Reading an antibody interface on histidinol-phosphate transaminase

The starting design is an antibody Fv, a paired heavy-chain and light-chain variable domain, wrapped around the end of a helix and the short tail that follows it. Its target is histidinol-phosphate transaminase from Clostridium, or possibly a single domain of it. All structures and binding effects here are computed, and none has been measured.

Target: MYETTFKELNIEYIKSYVSFIMFKLGEKASELVDFLQRNRIIVKDGKLIGMNGFVRISMGTEEQNRIVIDNIKKFLTHNY

Starting design: VH: EVQLEESGGGLVTPGGSLRLSCAASGYSLSDSPASWVRQTPEKRLEWVAFISLFSIIKSYPDTVKGRFTISRDDAKNTLYLQMSSLQSEDTAMYYCTRIAKRGIQYWGRGTTLTVSS VL: QAVVTQESALTTSPGETVTLTCRSSTGAITDEYHVNWVQEKPDHLFTGLIGATSNRVAGVPVRFSGSLIGGKAALTITGAQTEDEAIYFCALRYDAHTVFGGGTKLTVL

The two are predicted to dock like this:
């Protein structure tokens, strides 16, 4: 789900075979983390793990993943 | 003060191409999504292109998909609309818009495109 | 695809309260849509008034307010002024798409 959506949106990401995905957002990464937190979605700011400009998202259920993706789209489009 | 200034409009024959430019000032173009909206001679507003933060999402209505391309140059603080295969129905006043948080829109003054034989 | 419908024309007088509405063919307009209101004045002057349904753009007079009423989006002008004579468009924003209404011509006599 995430990889398909990121490819459709041309979002740079690190392919993962584990329970999380990393993607690059540059200088706006911390702003996205704050936005998601205000919407009750907890993700890891890559700055805190030596991956400045990235956001780490833990994989959840299909519904949880869809909710996260929808909020990322809202952030990118200023639909919030 | 946010200001948007479109340029590059003119008279084009059907099938022609033209690029519109939008110079932004008072803010960094990289900080907001942007769009192109046109007003037809019938006074209808039609959205024709959208570009998200980081230029990740580019979107177009079916009426212009494949013919119009939105882009931006953040170093020049300029938004572009490349138009090809122009038809008489594309005749309109074209506006660039800044889409700030909460979808608050700032509009330019517009530039006119006329597609006529 | 959604058709967004507005009153074609409304007439009011200075000092009166007037409400313009915006309706979607696909059903009730809910908070999940970001409704924008835009004012057009002569010589193609477009000014954003309201974003995200109810958020007034900085510098827009407080007499302009946005809301949802009965499944429609509404722009209310409380105490209309003669300079409010204009065409008002609503727009529904969803994802990276925007659909504009046909516009309401407001006359202030």

Residues are numbered sequentially along each chain, without a standard antibody scheme. The heavy-chain CDR-H2 loop covers a greasy patch made of the target's Leu9, Ile11, Leu25, Phe75 and Leu76. CDR-H3 and the light chain form hydrogen bonds along the target's last residues, Thr77, His78, Asn79 and Tyr80. Two salt bridges join heavy-chain Asp31 to the target's Lys28 and heavy-chain Lys101 to the target's Glu31. Each step alters the baseline, meaning the best design so far, which for now is this one.

What is the net effect of heavy-chain S52G+A100T? Ser52 rests against the target's Leu76, and Ala100 has a backbone hydrogen bond with the target's His78. The prediction is a net loss in binding. The variant cannot be placed on the target with confidence, so its contacts are unknown. Glycine may loosen CDR-H2, or the branched threonine may disturb CDR-H3, but the two effects cannot be separated.

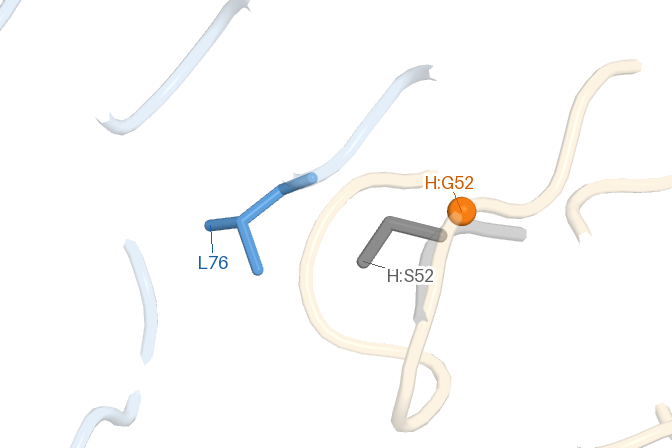
Heavy-chain S52G near the target's Leu76, with the old side chain in gray, the new one in orange and target residues in blue. Here and below, any dashes link polar atoms that lie close in one sampled model; a bond that most other predictions lack is treated as absent in the text.

If the baseline acquires heavy-chain A100W, putting tryptophan where alanine's backbone bonds to the target's His78, which way does binding move? Downward, most likely. Again the model finds no reliable arrangement. The largest side chain may simply not fit where the loop has to come within hydrogen-bonding distance of the target.

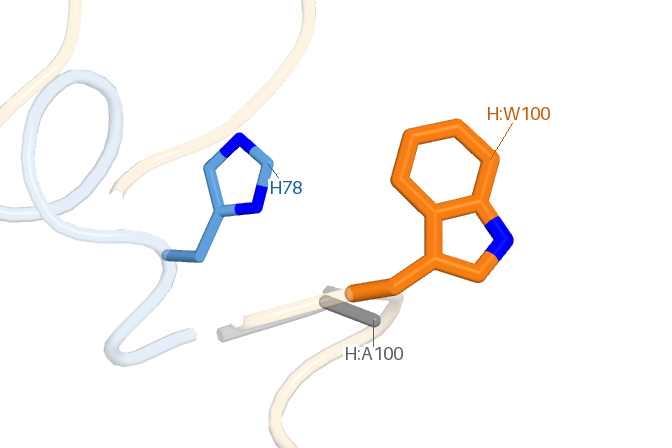
Heavy-chain A100W beside the target's His78.

Is binding diminished by heavy-chain K101R? Besides its salt bridge to the target's Glu31, Lys101 lies against His78 and Tyr80 and has a backbone hydrogen bond with His78. Yes, it is predicted to be diminished. Arginine keeps only the contact with Tyr80, and heavy-chain Ala100, Arg102 and Gly103 lose their backbone bonds to the target's tail as well. The charge is unchanged, so the likely trouble is that, with these neighbors, the larger group shifts the loop.

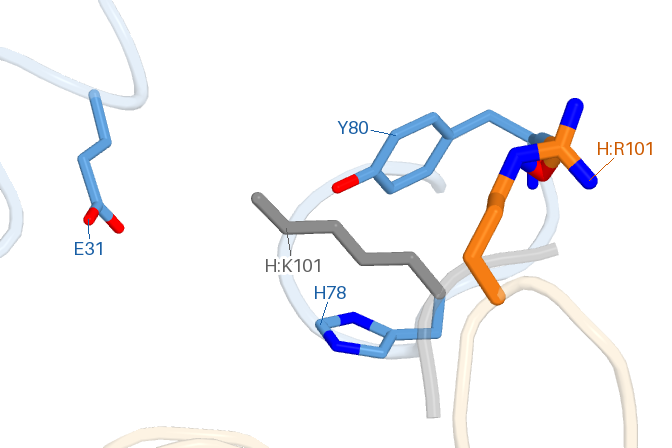
Heavy-chain K101R with the target's Glu31, His78 and Tyr80.

Is binding gained or reduced with heavy-chain L53Y? Leu53 nestles among the target's Lys28, Phe75 and Leu76 and shares a backbone-to-backbone hydrogen bond with Leu76. Predicted binding is reduced, and by a large margin. No dependable pose emerges. A plausible reading is that the space suits leucine, and a long, rigid ring pushes the two backbones apart.

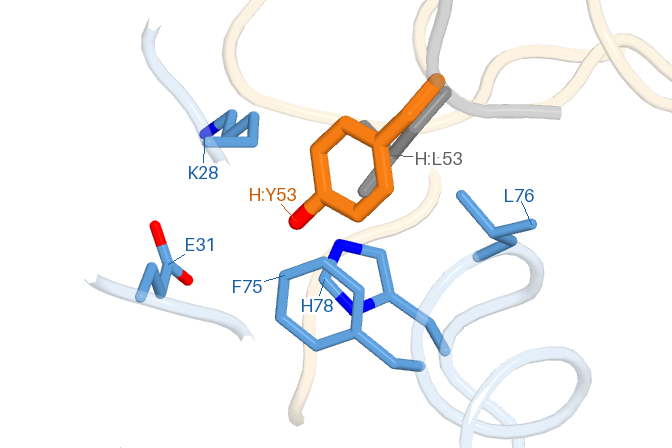
Heavy-chain L53Y among the target's Lys28, Glu31, Phe75, Leu76 and His78.

What is the net effect of heavy-chain D31E+P33S, both in CDR-H1? Asp31 pairs with the target's Lys28, while Pro33 sits against the target's Thr77 and His78. The model predicts a net loss and leaves the docking uncertain. Glutamate keeps the charge but reaches farther, and serine is more polar and flexible than proline. Either could be responsible.

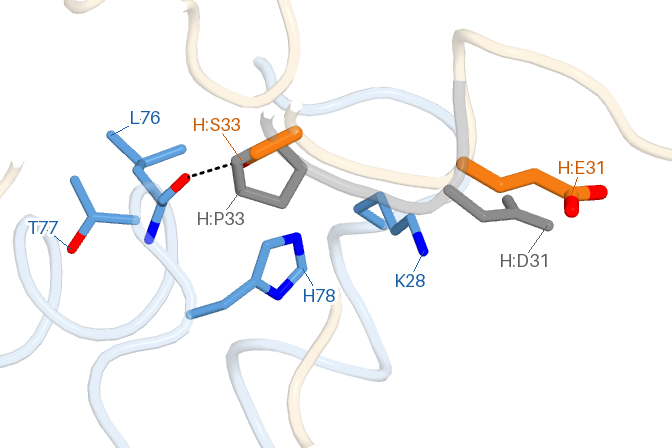
Heavy-chain D31E+P33S with the target's Lys28, Leu76, Thr77 and His78.

Which way would binding move with heavy-chain P33S alone, replacing just the ring that meets the target's Thr77 and His78? Probably downward. This pose is also unresolved. Serine is enough to cause a predicted loss, perhaps because it offers too little nonpolar surface, and that leaves D31E unjudged.

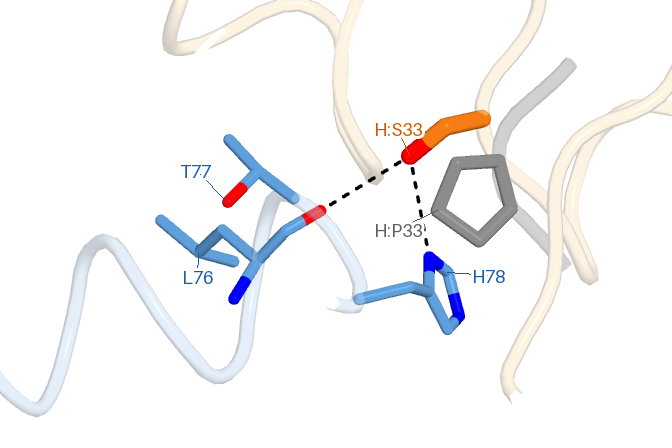
Heavy-chain P33S near the target's Leu76, Thr77 and His78.

Does heavy-chain F54V diminish binding? Phe54 spreads across the target's Leu25, Lys28 and Leu76. No, predicted binding is enhanced, and this variant becomes the baseline. Valine keeps Leu25 and Lys28 and gives up Leu76. The contacts alone do not explain the gain, though a compact hydrophobic group may let the loop settle more comfortably than the ring does.

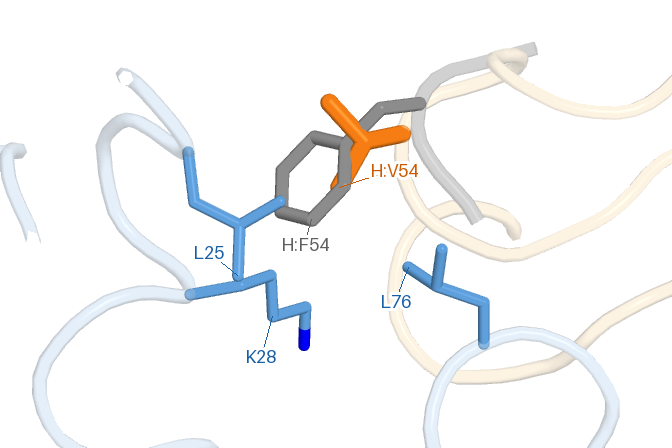
Heavy-chain F54V against the target's Leu25, Lys28 and Leu76.

Is binding gained or reduced with light-chain Y94L, in CDR-L3, where tyrosine only grazes the target's Asn79? Neither; the prediction is essentially unchanged. Leucine makes the same glancing contact, which suggests that this side chain contributes little. The baseline keeps its tyrosine.

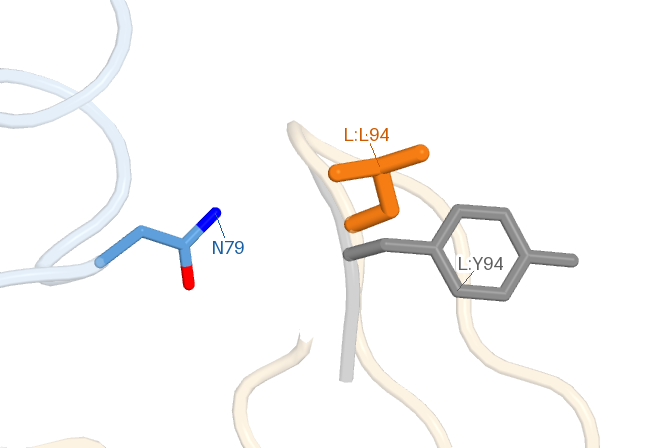
Light-chain Y94L near the target's Asn79.

What is the net effect of heavy-chain F50A, which removes a CDR-H2 ring lying against the target's Thr77? A net loss is predicted. Alanine makes no lasting contact with the target. Light-chain Arg93 gains a hydrogen bond to the backbone of the target's His78, but light-chain Asp95 loses its backbone bond with the target's Asn79. The ring probably fills space at the helix end that a methyl group leaves empty.

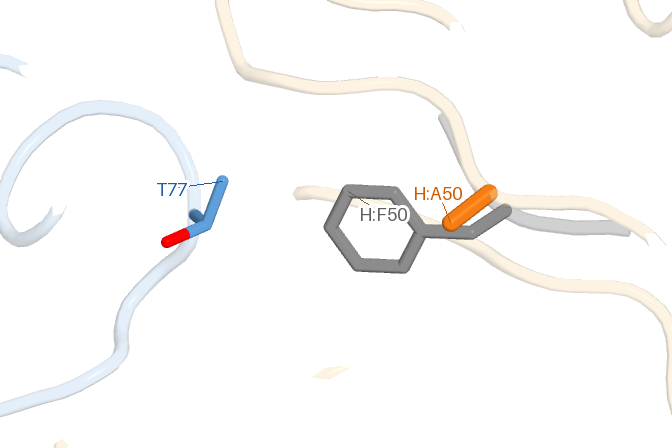
Heavy-chain F50A beside the target's Thr77.

Suppose the baseline acquires heavy-chain S30Y, at a CDR-H1 serine that just brushes the target's Lys28. Where does binding go? Probably nowhere; the prediction stays about flat. Tyrosine lies against the target's Glu27 and Lys28, while heavy-chain Val54 loses touch with the target's Leu25. The new contact at the rim may merely offset the lost one, and serine stays.

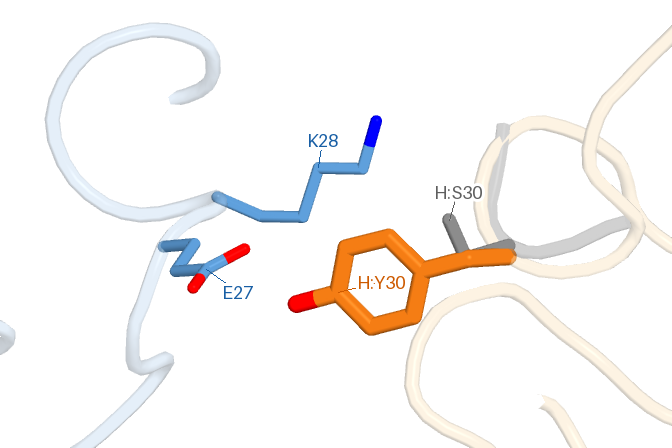
Heavy-chain S30Y with the target's Glu27 and Lys28.

Is binding diminished in the heavy-chain D31P+G103P variant? Asp31 holds the salt bridge to the target's Lys28, and Gly103 in this baseline only skims the target's His78. Yes, the model expects it to be. Pro31 hardly reaches Lys28, and Pro103 has only faint contact with His78 and Tyr80. Heavy-chain Leu53 picks up His78, but heavy-chain Ala100 loses its bond to that residue. The missing salt bridge and a constrained CDR-H3 backbone are both reasonable suspects.

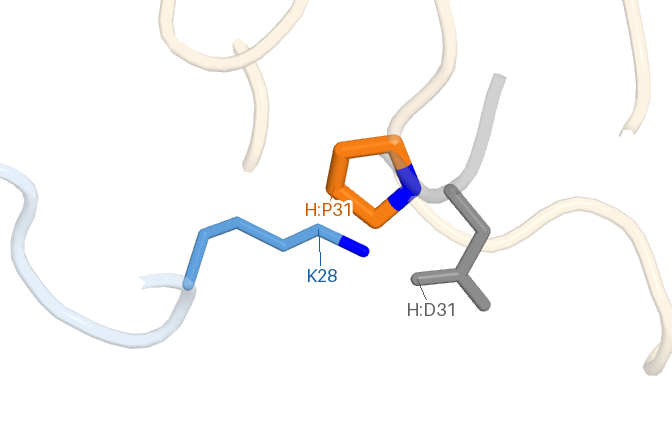
Heavy-chain D31P next to the target's Lys28.

Is binding gained or reduced with heavy-chain I56R? Ile56, in CDR-H2, touches the target's Leu9, Ile11 and Leu76. It is sharply reduced in the prediction. Arginine retains only Ile11. Heavy-chain Val54 loses the target's Leu25, and heavy-chain Ala100 and Lys101 lose their backbone bonds with the target's His78, although heavy-chain Leu53 and light-chain Arg93 gain contacts there. A charge is costly to bury among hydrocarbon side chains, and avoiding that burial seems to unsettle the wider interface.

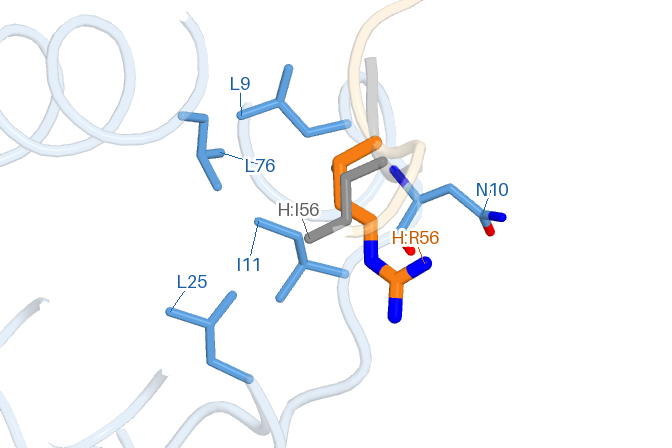
Heavy-chain I56R with the target's Leu9, Asn10, Ile11, Leu25 and Leu76.

What is the net effect of heavy-chain A100D+K101R? Both old residues have backbone hydrogen bonds with the target's His78. Lys101 also lies against His78 and Tyr80, though in this baseline it has no salt bridge to Glu31. The prediction is a net gain, and both substitutions join the baseline.

The two backbone bonds survive, and Arg101 forms a salt bridge with the target's Glu31 while leaving Tyr80 and coming close to the like-charged Lys28. Light-chain His34 gains a hydrogen bond to the target's Asn79 as light-chain Arg93 and Asp95 lose theirs, and heavy-chain Ile56 loses the target's Leu9. Since K101R alone lowered predicted binding earlier, context seems to matter. Aspartate might position the arginine or balance its charge, but A100D has no separate test, and Val54 is now present too.

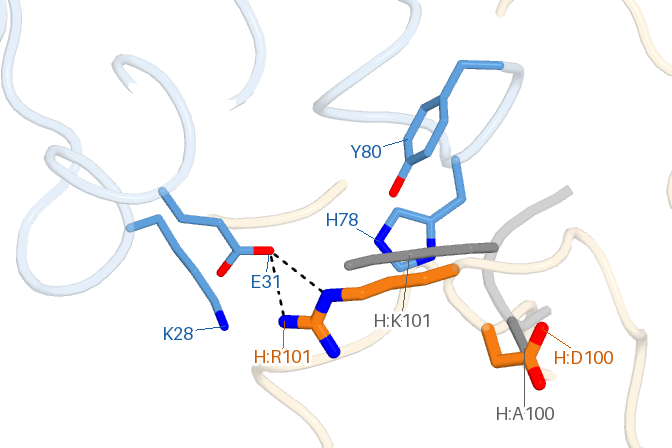
Heavy-chain A100D+K101R with the target's Lys28, Glu31, His78 and Tyr80.

Which way would binding move with heavy-chain V54G+I56L? Val54 meets the target's Leu25 and Lys28, and Ile56 now leans only on the target's Leu76. Downward, according to the model. Leu56 reaches Ile11, Leu25 and Leu76, but Gly54 keeps no consistent contact. Position 54 may need some hydrophobic bulk, even though valine does better than phenylalanine, but the leucine could share the blame.

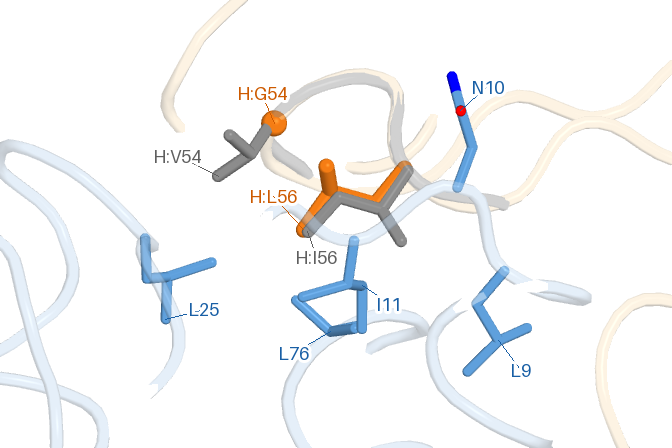
Heavy-chain V54G+I56L near the target's Leu9, Asn10, Ile11, Leu25 and Leu76, with the old binder laid onto the new pose.

Is binding diminished by heavy-chain P33V with light-chain D95Y? Pro33 sits against the target's Thr77 and His78, while Asp95 makes only slight contact with the target's Lys73, Thr77 and Asn79. No, it is predicted to be enhanced, and both substitutions are kept. Val33 preserves proline's contacts. Tyr95 lies against the target's Lys73, Lys74 and Asn79 and has a backbone hydrogen bond with Asn79. In the light chain, Glu32 gains a backbone bond with that same Asn79, His34 loses its bond to it, and Arg93 gains one to the backbone of the target's His78. An aromatic ring can rest well on the long stems of lysines, and valine offers nonpolar surface that serine lacks, but neither substitution can be credited alone.

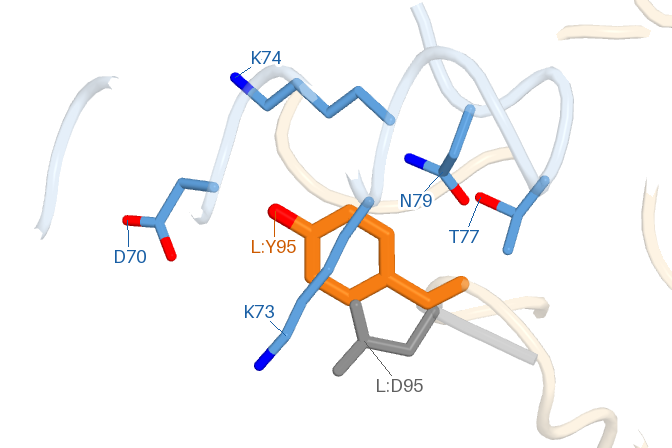
Light-chain D95Y with the target's Asp70, Lys73, Lys74, Thr77 and Asn79, with the old binder laid onto the new pose.

That variant is the best overall, carrying heavy-chain P33V+F54V+A100D+K101R and light-chain D95Y. Its predicted binding is far better than that of the starting design, and its interface is modelled with confidence.

Final design: VH: EVQLEESGGGLVTPGGSLRLSCAASGYSLSDSVASWVRQTPEKRLEWVAFISLVSIIKSYPDTVKGRFTISRDDAKNTLYLQMSSLQSEDTAMYYCTRIDRRGIQYWGRGTTLTVSS VL: QAVVTQESALTTSPGETVTLTCRSSTGAITDEYHVNWVQEKPDHLFTGLIGATSNRVAGVPVRFSGSLIGGKAALTITGAQTEDEAIYFCALRYYAHTVFGGGTKLTVL

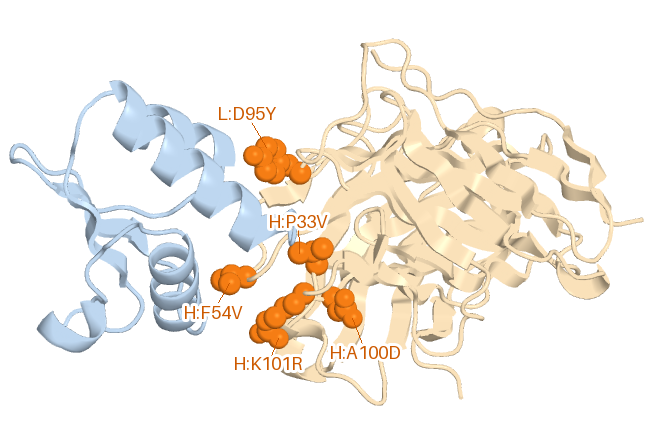
The final complex, with the target in pale blue, the binder in pale orange and the side chains that differ from the start as orange spheres.

The predictions favor a binder that covers the target's patch around Leu76 with moderately sized hydrophobic side chains: leucine at heavy-chain 53, valine at 54 and isoleucine at 56, alongside the untested Ile57. At the target's Thr77 and His78, they favor phenylalanine at heavy-chain 50 and nonpolar proline or valine at 33. The target's tail is held largely by hydrogen bonds involving backbone atoms, made with heavy-chain residues 99 to 101 and light-chain Glu32, His34, Arg93 and Tyr95.

Around that core, the best model has heavy-chain Asp31 facing the target's Lys28, heavy-chain Arg101 facing the target's Glu31 with Asp100 as its neighbor, and light-chain Tyr95 across the target's Lys73 and Lys74. The substitutions tried at heavy-chain 30 and light-chain 94 make little predicted difference. Above all, the predictions argue against tyrosine at heavy-chain 53 and arginine at 56. They also disfavor tryptophan at heavy-chain 100, and trimming position 50 to alanine or 33 to serine.